Interviewer: What is the target?

Designer: A bacterial protein containing a ParB/Sulfiredoxin domain. The site is a mostly helical surface where aromatic and leucine side chains lie beside acidic ones.

Interviewer: The target sequence is: MKTSTKKNNQTKDSIWMKEPEDHDFPAAQDYLELLFEPDEAKKMVEKLKTAPTITKKSKDILRASKLALLPETNIHVKENLKKVQKNKKLSPILLVRGQHELIIADGYHRLCCSYYLTEDLEVPCRLI

The starting design, a 64-residue minibinder, is: SEEEIVRAFRQRAREVIWTGSEEDYEFLRRDLEAAAEDPSFSPSSREILRRVLRALERAWGYRQ

A model of the two together, with the target as the first chain:
């Protein structure tokens, strides 16, 4: 049972982009500046820009981040659901290892949205 | 302590960005602005609170 039951096997119907969008990095930096000094946040974002895109289980990300799955009624989750309904893809999740928890620097709502759209439990992310 | 209050503001900002309404944001922004100007906090704590305020405003504007 090592492979999923994906019929197209090359992610042609995936709801995910293969790489982050350019605007995801300034968004991650703005969030990280809530938690870290600006020069530290900048260094983290530079590492995220060069980190490989990998897959992680959505439940593992939420557990390590100490964050709950947001309901479909959350306004931002709903906006992402509408985006995918209009054939737009979601960019990978940006993650930073913090001292006490995993930090979702960008993509928490996209992660939650994906839970409601697919039985695939893995999401693309970058982790530093 | 001042450190605990600053940490609470950072956590509150994180929650508002992810789950907050516009009203939650405005409440936090005003509280944070007031705390950043409150002389009962040390000058260094007030400077940190001002940085958190600006980061909150940028994060809210970008994600909304």
């Amino acid at each position: 049972m090592k492979t999923s039951t994906k019929k197209n096997n090359q992610t042609k119907d995936s709801i995910w982009m293969k790489e982050p969008e350019d605007h995801d990095f300034p968004a991650a930096q703005d969030y990280l500046e809530l938690l870290f000094e600006p020069d530290e946040a900048k260094k983290m974002v530079e590492k995220l820009k060069t980190a490989p895109t990998i897959t992680k289980k959505s439940k593992d990300i939420l557990r390590a981040s100490k964050l709950a799955l947001l309901p479909e009624t959350n306004i931002h989750v709903k906006e992402n659901l509408k985006k995918v309904q209009k054939n737009k893809k979601l960019s990978p999740i940006l993650l930073v290892r913090g001292q006490h928890e995993l930090i979702i620097a960008d993509g928490y709502h996209r992660l939650c949205c994906s839970y409601y759209l697919t039985e695939d439990l893995e999401v693309p992310c970058r982790l530093i | 302590s001042e450190e605990e209050i600053v940490r609470a503001f950072r956590q509150r900002a994180r929650e508002v960005i992810w789950t907050g309404s516009e009203e939650d944001y405005e409440f936090l922004r005003r509280d944070l602005e007031a705390a950043a100007e409150d002389p009962s906090f040390s000058p260094s704590s007030r400077e940190i609170l001002r940085r958190v305020l600006r980061a909150l405003e940028r994060a809210w504007g970008y994600r909304q």

How much do we know about their interaction?

Designer: Every structure and binding outcome here is computed, with nothing measured. The starting design has no reliably predicted position on the target.

Interviewer: The first round changes the binder's threonine 19 to valine. Do you think that pushes predicted affinity up or down?

Designer: Neither, it seems. Replacing a hydroxyl with a methyl in helix 1 leaves the placement just as uncertain, so there are no dependable contacts to compare. The start remains the working design.

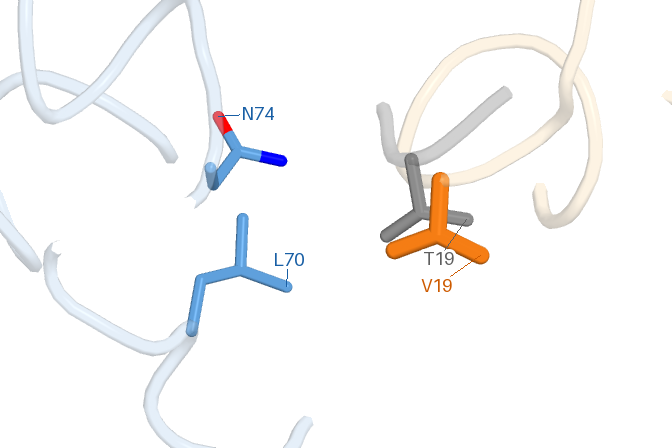
Threonine 19 to valine near target Leu70 and Asn74, with the old side chain gray, the new one orange and target residues blue. The close-ups each come from a single predicted structure, whose polar contacts are dashed; the text goes by what most predictions agree on, which may be fewer bonds.

Interviewer: Suppose I claim that tryptophan 18 to asparagine makes a better predicted binder. Do you agree?

Designer: I agree, far better. The binder now settles into a definite pose. Asn18, in helix 1, hydrogen bonds to the target's Tyr31 and rests against that ring and Tyr108, while its backbone hydrogen bonds to target His109. A small polar group probably fits where the bulky indole could not. This becomes the working design.

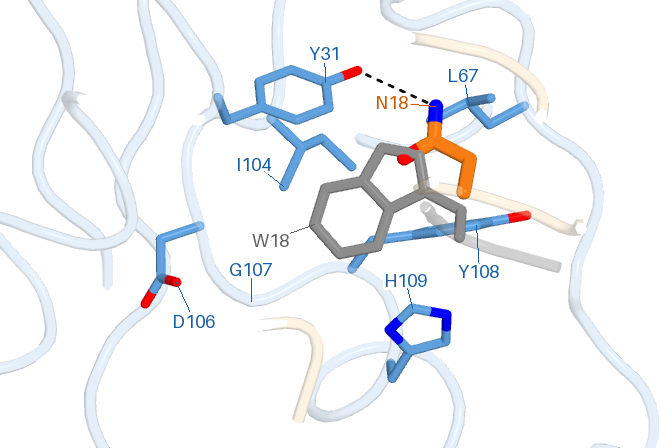
Tryptophan 18 to asparagine, with target Tyr31, Tyr108 and His109.

Interviewer: Up, down or flat: what does glutamine 64 to arginine do to predicted binding?

Designer: Flat. At the binder's tail, glutamine grazes target His76 and arginine lies against it more fully. Small contacts come and go elsewhere, with no net benefit, so Gln64 stays.

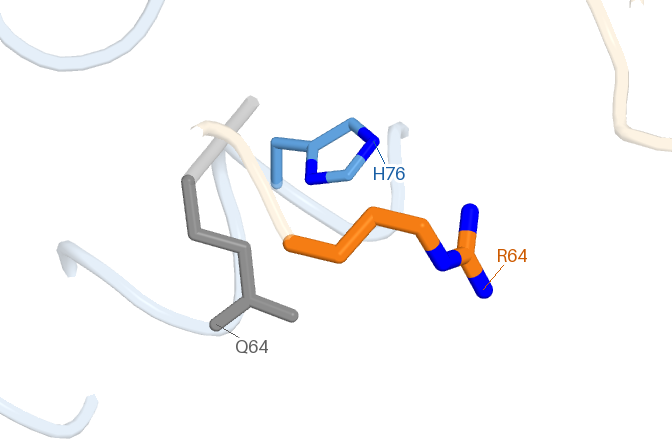
Glutamine 64 to arginine beside target His76, with the old binder laid onto the new pose.

Interviewer: Would you expect arginine 14 to lysine to loosen the hold?

Designer: Yes, the predicted hold is far looser. Arg14, in helix 1, hydrogen bonds to target Tyr31, touches Leu35 and forms a salt bridge with Glu101. Lysine keeps the charge, yet the binder no longer has a trustworthy placement. Positive charge alone seems insufficient here, and the edit is dropped.

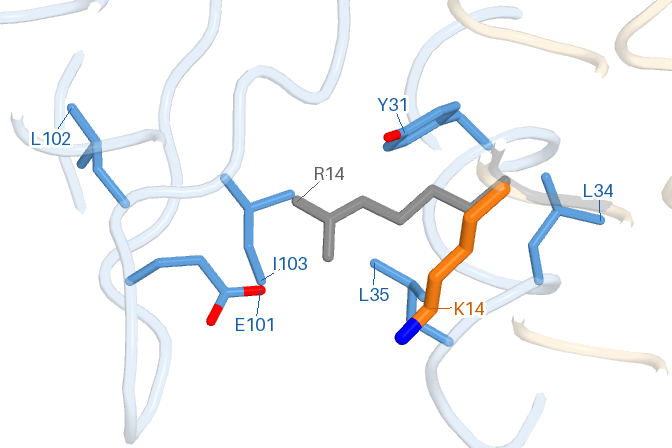
Arginine 14 to lysine near target Tyr31, Leu35 and Glu101, with the variant laid onto the earlier design's pose.

Interviewer: Which way does isoleucine 17 to leucine move predicted affinity?

Designer: Down. Ile17, also in helix 1, sits against target Tyr31 and Leu34. Leucine keeps only Leu34, and the binder takes a different pose. The two are the same size, so the position of the branch probably matters. Ile17 stays.

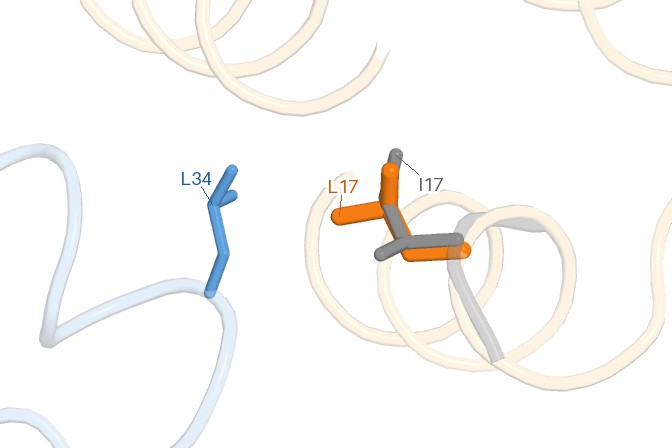
Isoleucine 17 to leucine beside target Leu34, with the old binder laid onto the new pose.

Interviewer: My next claim is that isoleucine 17 to valine improves predicted binding. Agree or disagree?

Designer: Disagree; it is predicted to bind worse. Valine branches like isoleucine but is a carbon shorter. It loses target Tyr31 and only brushes Leu34, and the pose changes again. Reach appears to matter too, so we keep isoleucine.

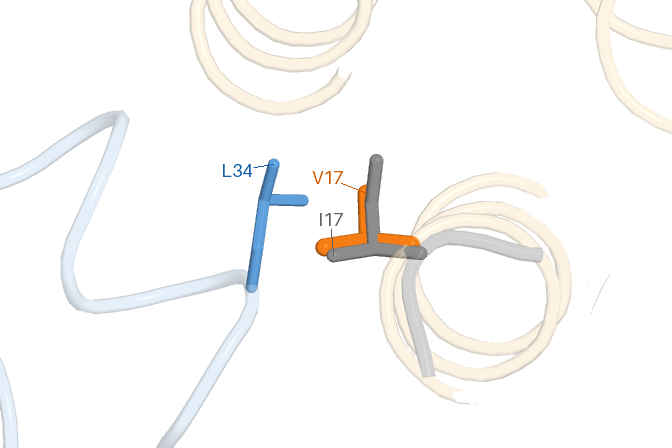
Isoleucine 17 to valine beside target Leu34, with the old binder laid onto the new pose.

Interviewer: And arginine 14 to valine: is the prediction up, down or flat?

Designer: Up, by a lot. Val14 gives up the hydrogen bond to target Tyr31 and the salt bridge to Glu101, and nestles against Tyr31 and Leu34. The binder's Val52 and Ala55 also reach Leu34, and its Trp60 meets target His76. Meanwhile its Ile17 leaves Leu34, and its Arg10 and Arg51 lose salt bridges to target Glu37. I infer that a compact nonpolar group suits this greasy patch better than either long, charged one. Val14 is carried forward.

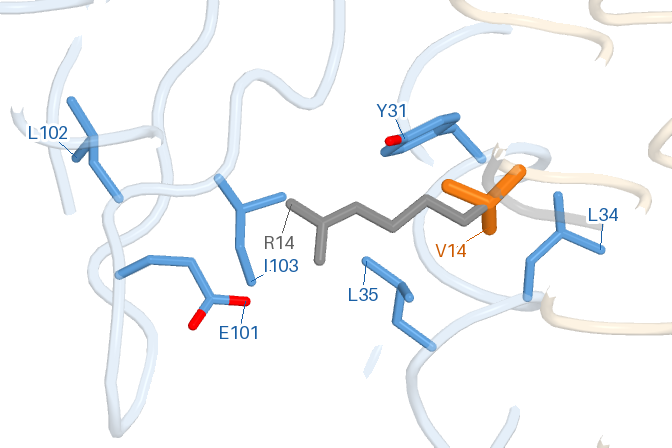
Arginine 14 to valine, with target Tyr31, Leu34, Leu35 and Glu101.

Interviewer: With Val14 in place, would you expect isoleucine 17 to leucine to weaken the grip?

Designer: Yes, it weakens in the prediction. Leucine touches both target Tyr31 and Leu34, where isoleucine now touches just Tyr31, and the binder's Arg51 regains its salt bridge. But binder Val14 loses Tyr31, Val52 loses Leu34, and Trp60 loses His76. Leucine may gain its contact at the expense of the surrounding fit. Ile17 remains.

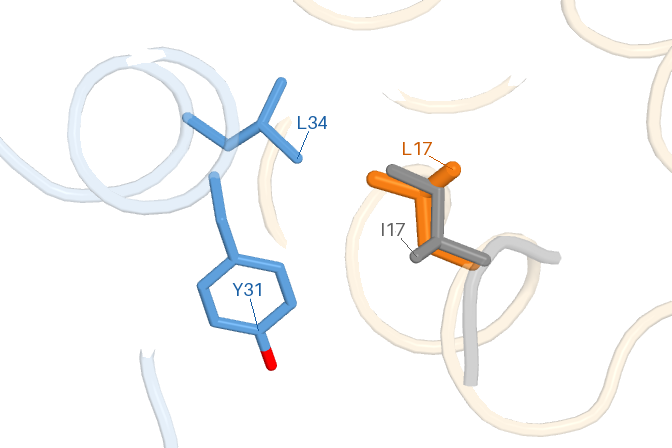
Isoleucine 17 to leucine, with target Tyr31 and Leu34.

Interviewer: What is your view of valine 52 to histidine: higher or lower predicted affinity?

Designer: Neither, apparently. Both side chains lean on target Leu34 from helix 3, and the binder's Arg10 picks up a contact with that leucine. The position seems to tolerate a larger, more polar group without profiting from it. We keep Val52.

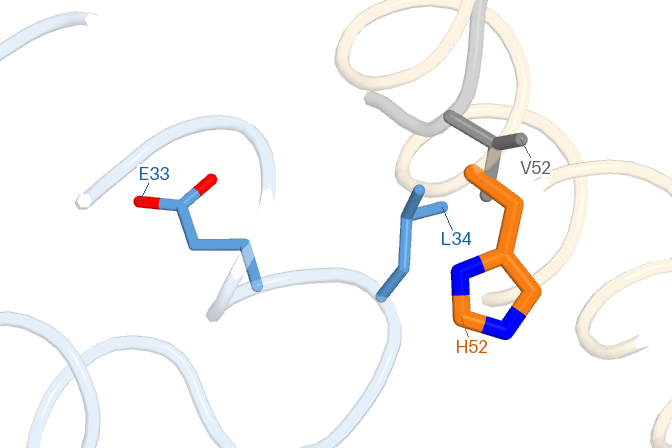
Valine 52 to histidine, with target Glu33 and Leu34.

Interviewer: I propose that arginine 51 to lysine beats the working design. Does the prediction agree?

Designer: No, they are about equal. In this design Arg51, in helix 3, only skims target Pro38, and lysine makes no consistent contact. There is probably little to lose at this point, and arginine stays.

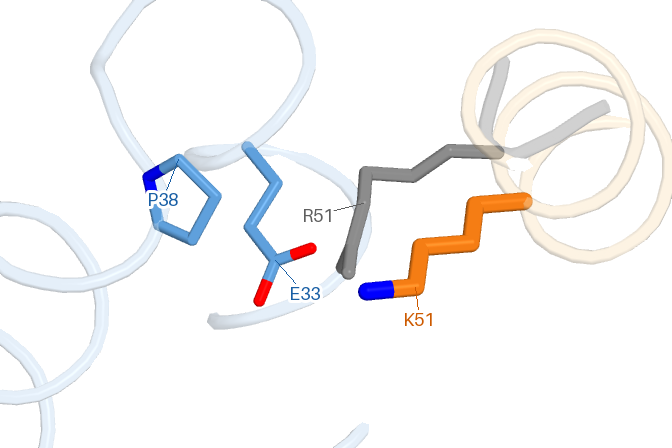
Arginine 51 to lysine, with target Glu33 and Pro38.

Interviewer: Does asparagine 18 to arginine send predicted binding up or down, or leave it flat?

Designer: Down, sharply. Arginine still hydrogen bonds to target Tyr31 and touches Tyr108, and it reaches Leu67. However, it loses the snug contact with Tyr31 and the backbone hydrogen bond to His109, and the binder's Tyr62 leaves target Ala27. The longer chain may keep helix 1 from seating closely. Asn18 is retained.

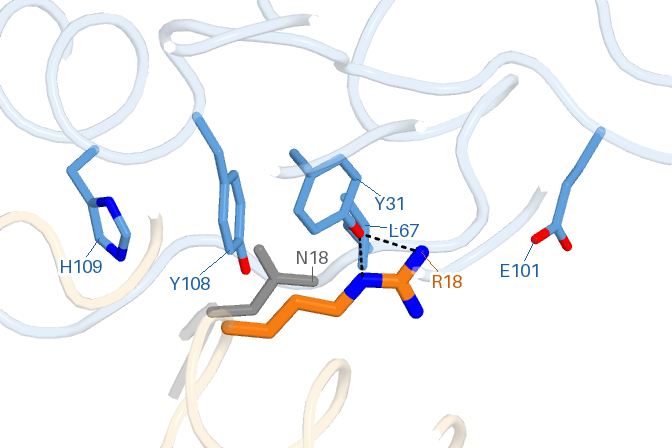
Asparagine 18 to arginine, with target Tyr31, Leu67, Tyr108 and His109.

Interviewer: Would asparagine 18 to glutamate be expected to loosen the hold?

Designer: Yes, greatly, according to the prediction. Glutamate also keeps the hydrogen bond to target Tyr31 and the Tyr108 contact, while losing the close fit against Tyr31 and the backbone bond to His109. With both charges and tryptophan faring poorly, this spot seems to want something short, neutral and polar. We stay with asparagine.

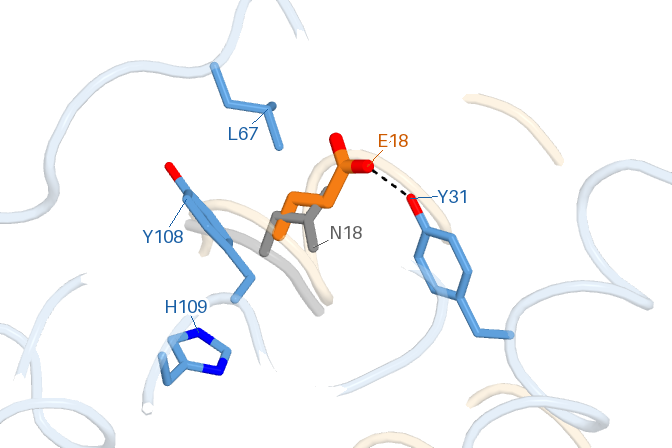
Asparagine 18 to glutamate, with target Tyr31, Tyr108 and His109.

Interviewer: Do you think leucine 56 to phenylalanine raises or lowers predicted affinity?

Designer: It raises it. Leu56, in helix 3, has no regular contact with the target, and the new ring just grazes its Leu34. The larger changes are elsewhere. The binder's Arg10 and Arg51 form salt bridges with target Glu37, and Arg10 hydrogen bonds to the backbone of target Phe36. Binder Val52 and Ala55 ease off Leu34, and Trp60 leaves His76. The ring may act indirectly, by adjusting how the helices sit. Phe56 joins the working design.

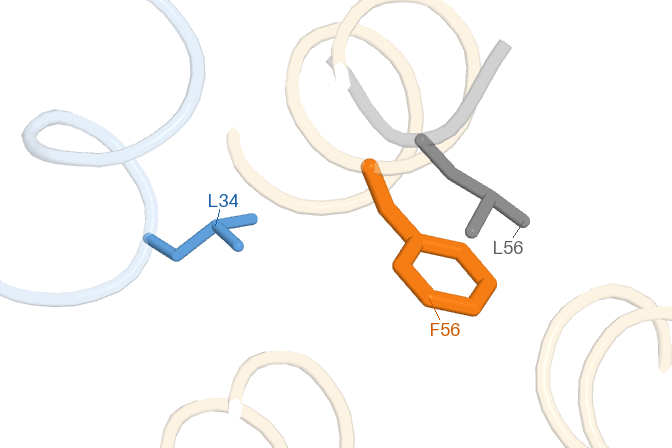
Leucine 56 to phenylalanine beside target Leu34.

Interviewer: Here is another claim: tyrosine 62 to phenylalanine gives a better predicted binder. Agree?

Designer: Disagree; it is about equal. Either ring, near the end of helix 3, lies against target Pro26 and Ala27, although the binder's Arg63 loses contact with target His109. The hydroxyl appears to contribute little. Tyr62 stays.

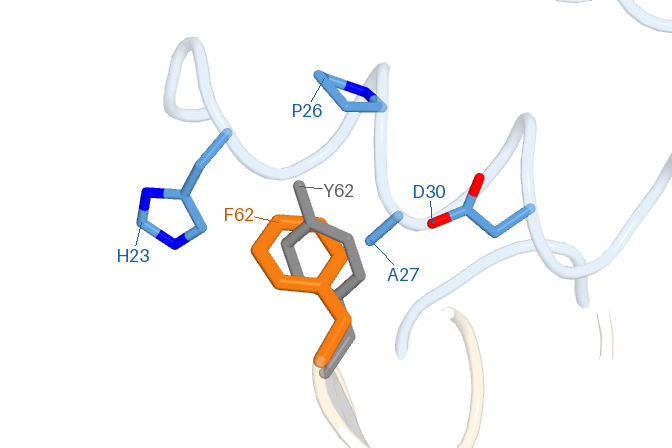
Tyrosine 62 to phenylalanine, with target Pro26, Ala27 and Asp30.

Interviewer: Up, down or flat in the prediction for arginine 10 to leucine?

Designer: Down, a long way. From helix 1, Arg10 hydrogen bonds to the backbone of target Glu33, Leu34 and Phe36, and pairs with Glu37. Arginine is well suited to the exposed carbonyls at the end of a helix. Leucine keeps only the nonpolar contact with Leu34, and the binder's Arg63 also loses a backbone hydrogen bond to target His76. Losing that polar anchor is the likely cause, and we keep Arg10.

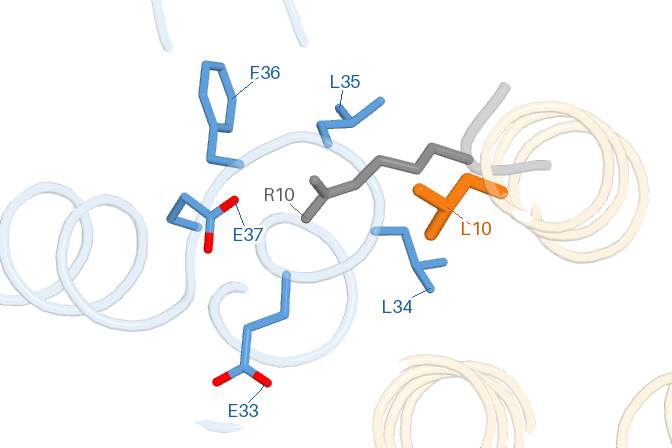
Arginine 10 to leucine, with target Glu33, Leu34, Phe36 and Glu37.

Interviewer: Should we expect alanine 55 to methionine to slacken the binder's hold?

Designer: Yes, the predicted loss is large. Ala55, in helix 3, lightly touches target Asp30, Glu33 and Leu34. Methionine presses against them all, and the binder's Trp60 gains target Ile75 and His76. Yet binder Arg10 loses its salt bridge to Glu37 and its bonds to the Leu34 and Phe36 backbone. The added bulk probably levers that anchor away, so alanine remains.

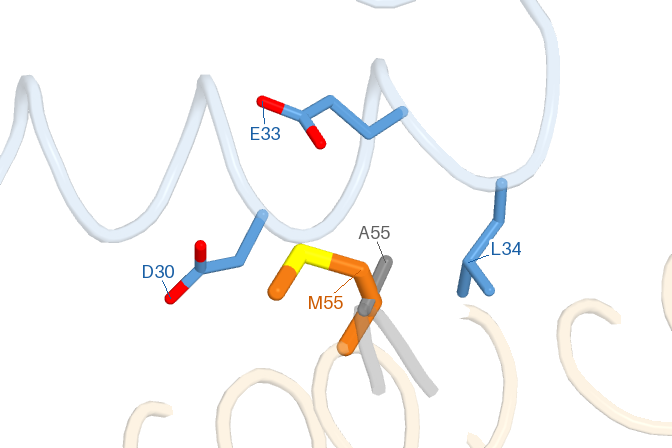
Alanine 55 to methionine, with target Asp30, Glu33 and Leu34.

Interviewer: How about glutamine 11 to arginine: does predicted affinity rise or fall?

Designer: Neither, it seems. Gln11, in helix 1, has no lasting target contact, while arginine forms a salt bridge with target Glu101. Such a pair may gain little over leaving both charges in water. The edit is not kept.

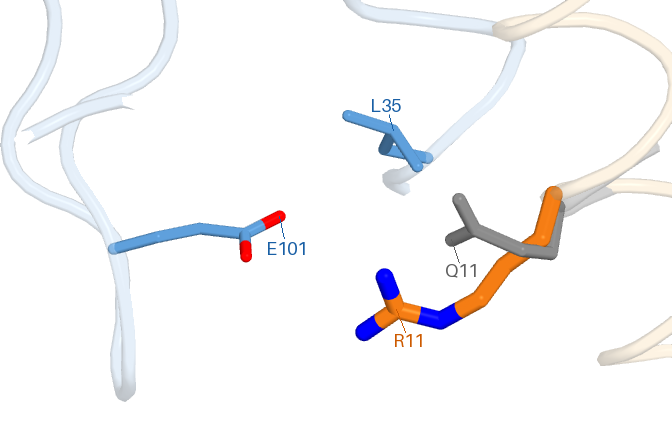
Glutamine 11 to arginine, with target Leu35 and Glu101.

Interviewer: Say I claim that tyrosine 62 to aspartate improves on the working design. Agree or disagree?

Designer: Agree, it is predicted to bind better. Aspartate keeps the contact with target Ala27, but loses Pro26 and brings a negative charge close to Asp30. The binder's Arg63 also loses its backbone hydrogen bond to target His76. These contacts do not explain the gain, though they suggest a ring is unnecessary here. Asp62 is carried forward.

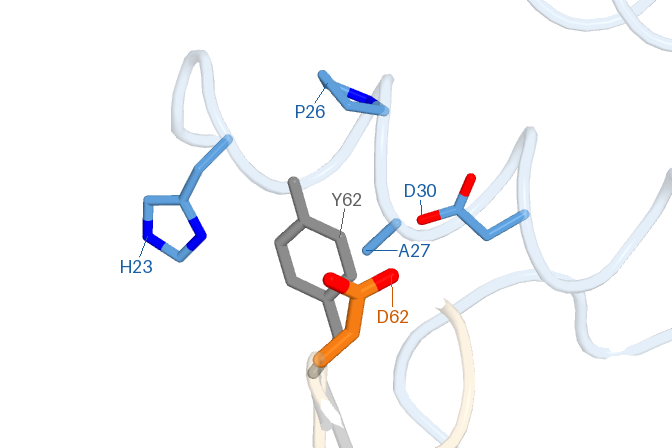
Tyrosine 62 to aspartate, with target Pro26, Ala27 and Asp30.

Interviewer: Which design comes out best overall?

Designer: The one combining tryptophan 18 to asparagine, arginine 14 to valine, leucine 56 to phenylalanine and tyrosine 62 to aspartate. It has a confidently modelled interface and is predicted to bind far better than the start.

Its sequence is: SEEEIVRAFRQRAVEVINTGSEEDYEFLRRDLEAAAEDPSFSPSSREILRRVLRAFERAWGDRQ

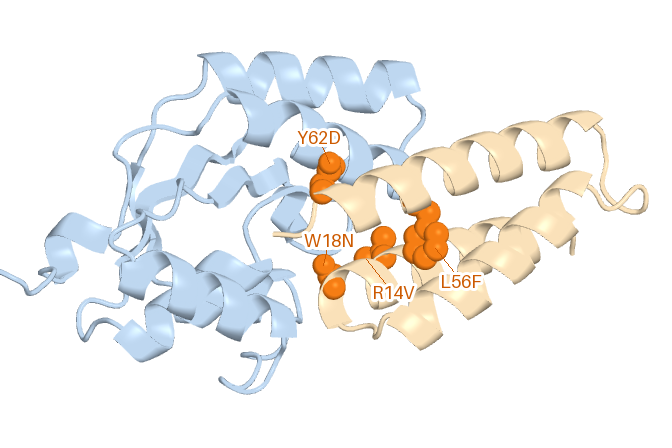
The whole final complex, with the target pale blue, the binder pale orange and the side chains that differ from the start as orange spheres.

Interviewer: So what does this target want from a binder?

Designer: The predictions favor a closely fitted helix 1 over the target's Tyr31, Leu34 and Leu35. That means a compact nonpolar valine at binder position 14, isoleucine at 17, and a short, neutral asparagine at 18, between target Tyr31 and Tyr108 with its backbone bonded to His109. Position 10 needs arginine's polar contacts with the target's backbone and Glu37.

Helix 3 faces the acidic side of the site. There the binder's Arg51 pairs with target Glu37, and its Arg58 with Asp30 and Glu33, although no edit tests Arg58. The predictions favor a small alanine at 55, phenylalanine at 56 and, for unclear reasons, aspartate at 62. The edits tried at 11, 51, 52 and 64 make little difference.

They disfavor long or charged side chains at 14 and 18, reshaping Ile17, stripping the polar group from 10 and adding bulk at 55. An extra contact is a poor trade when it disturbs the ones already holding the binder in place.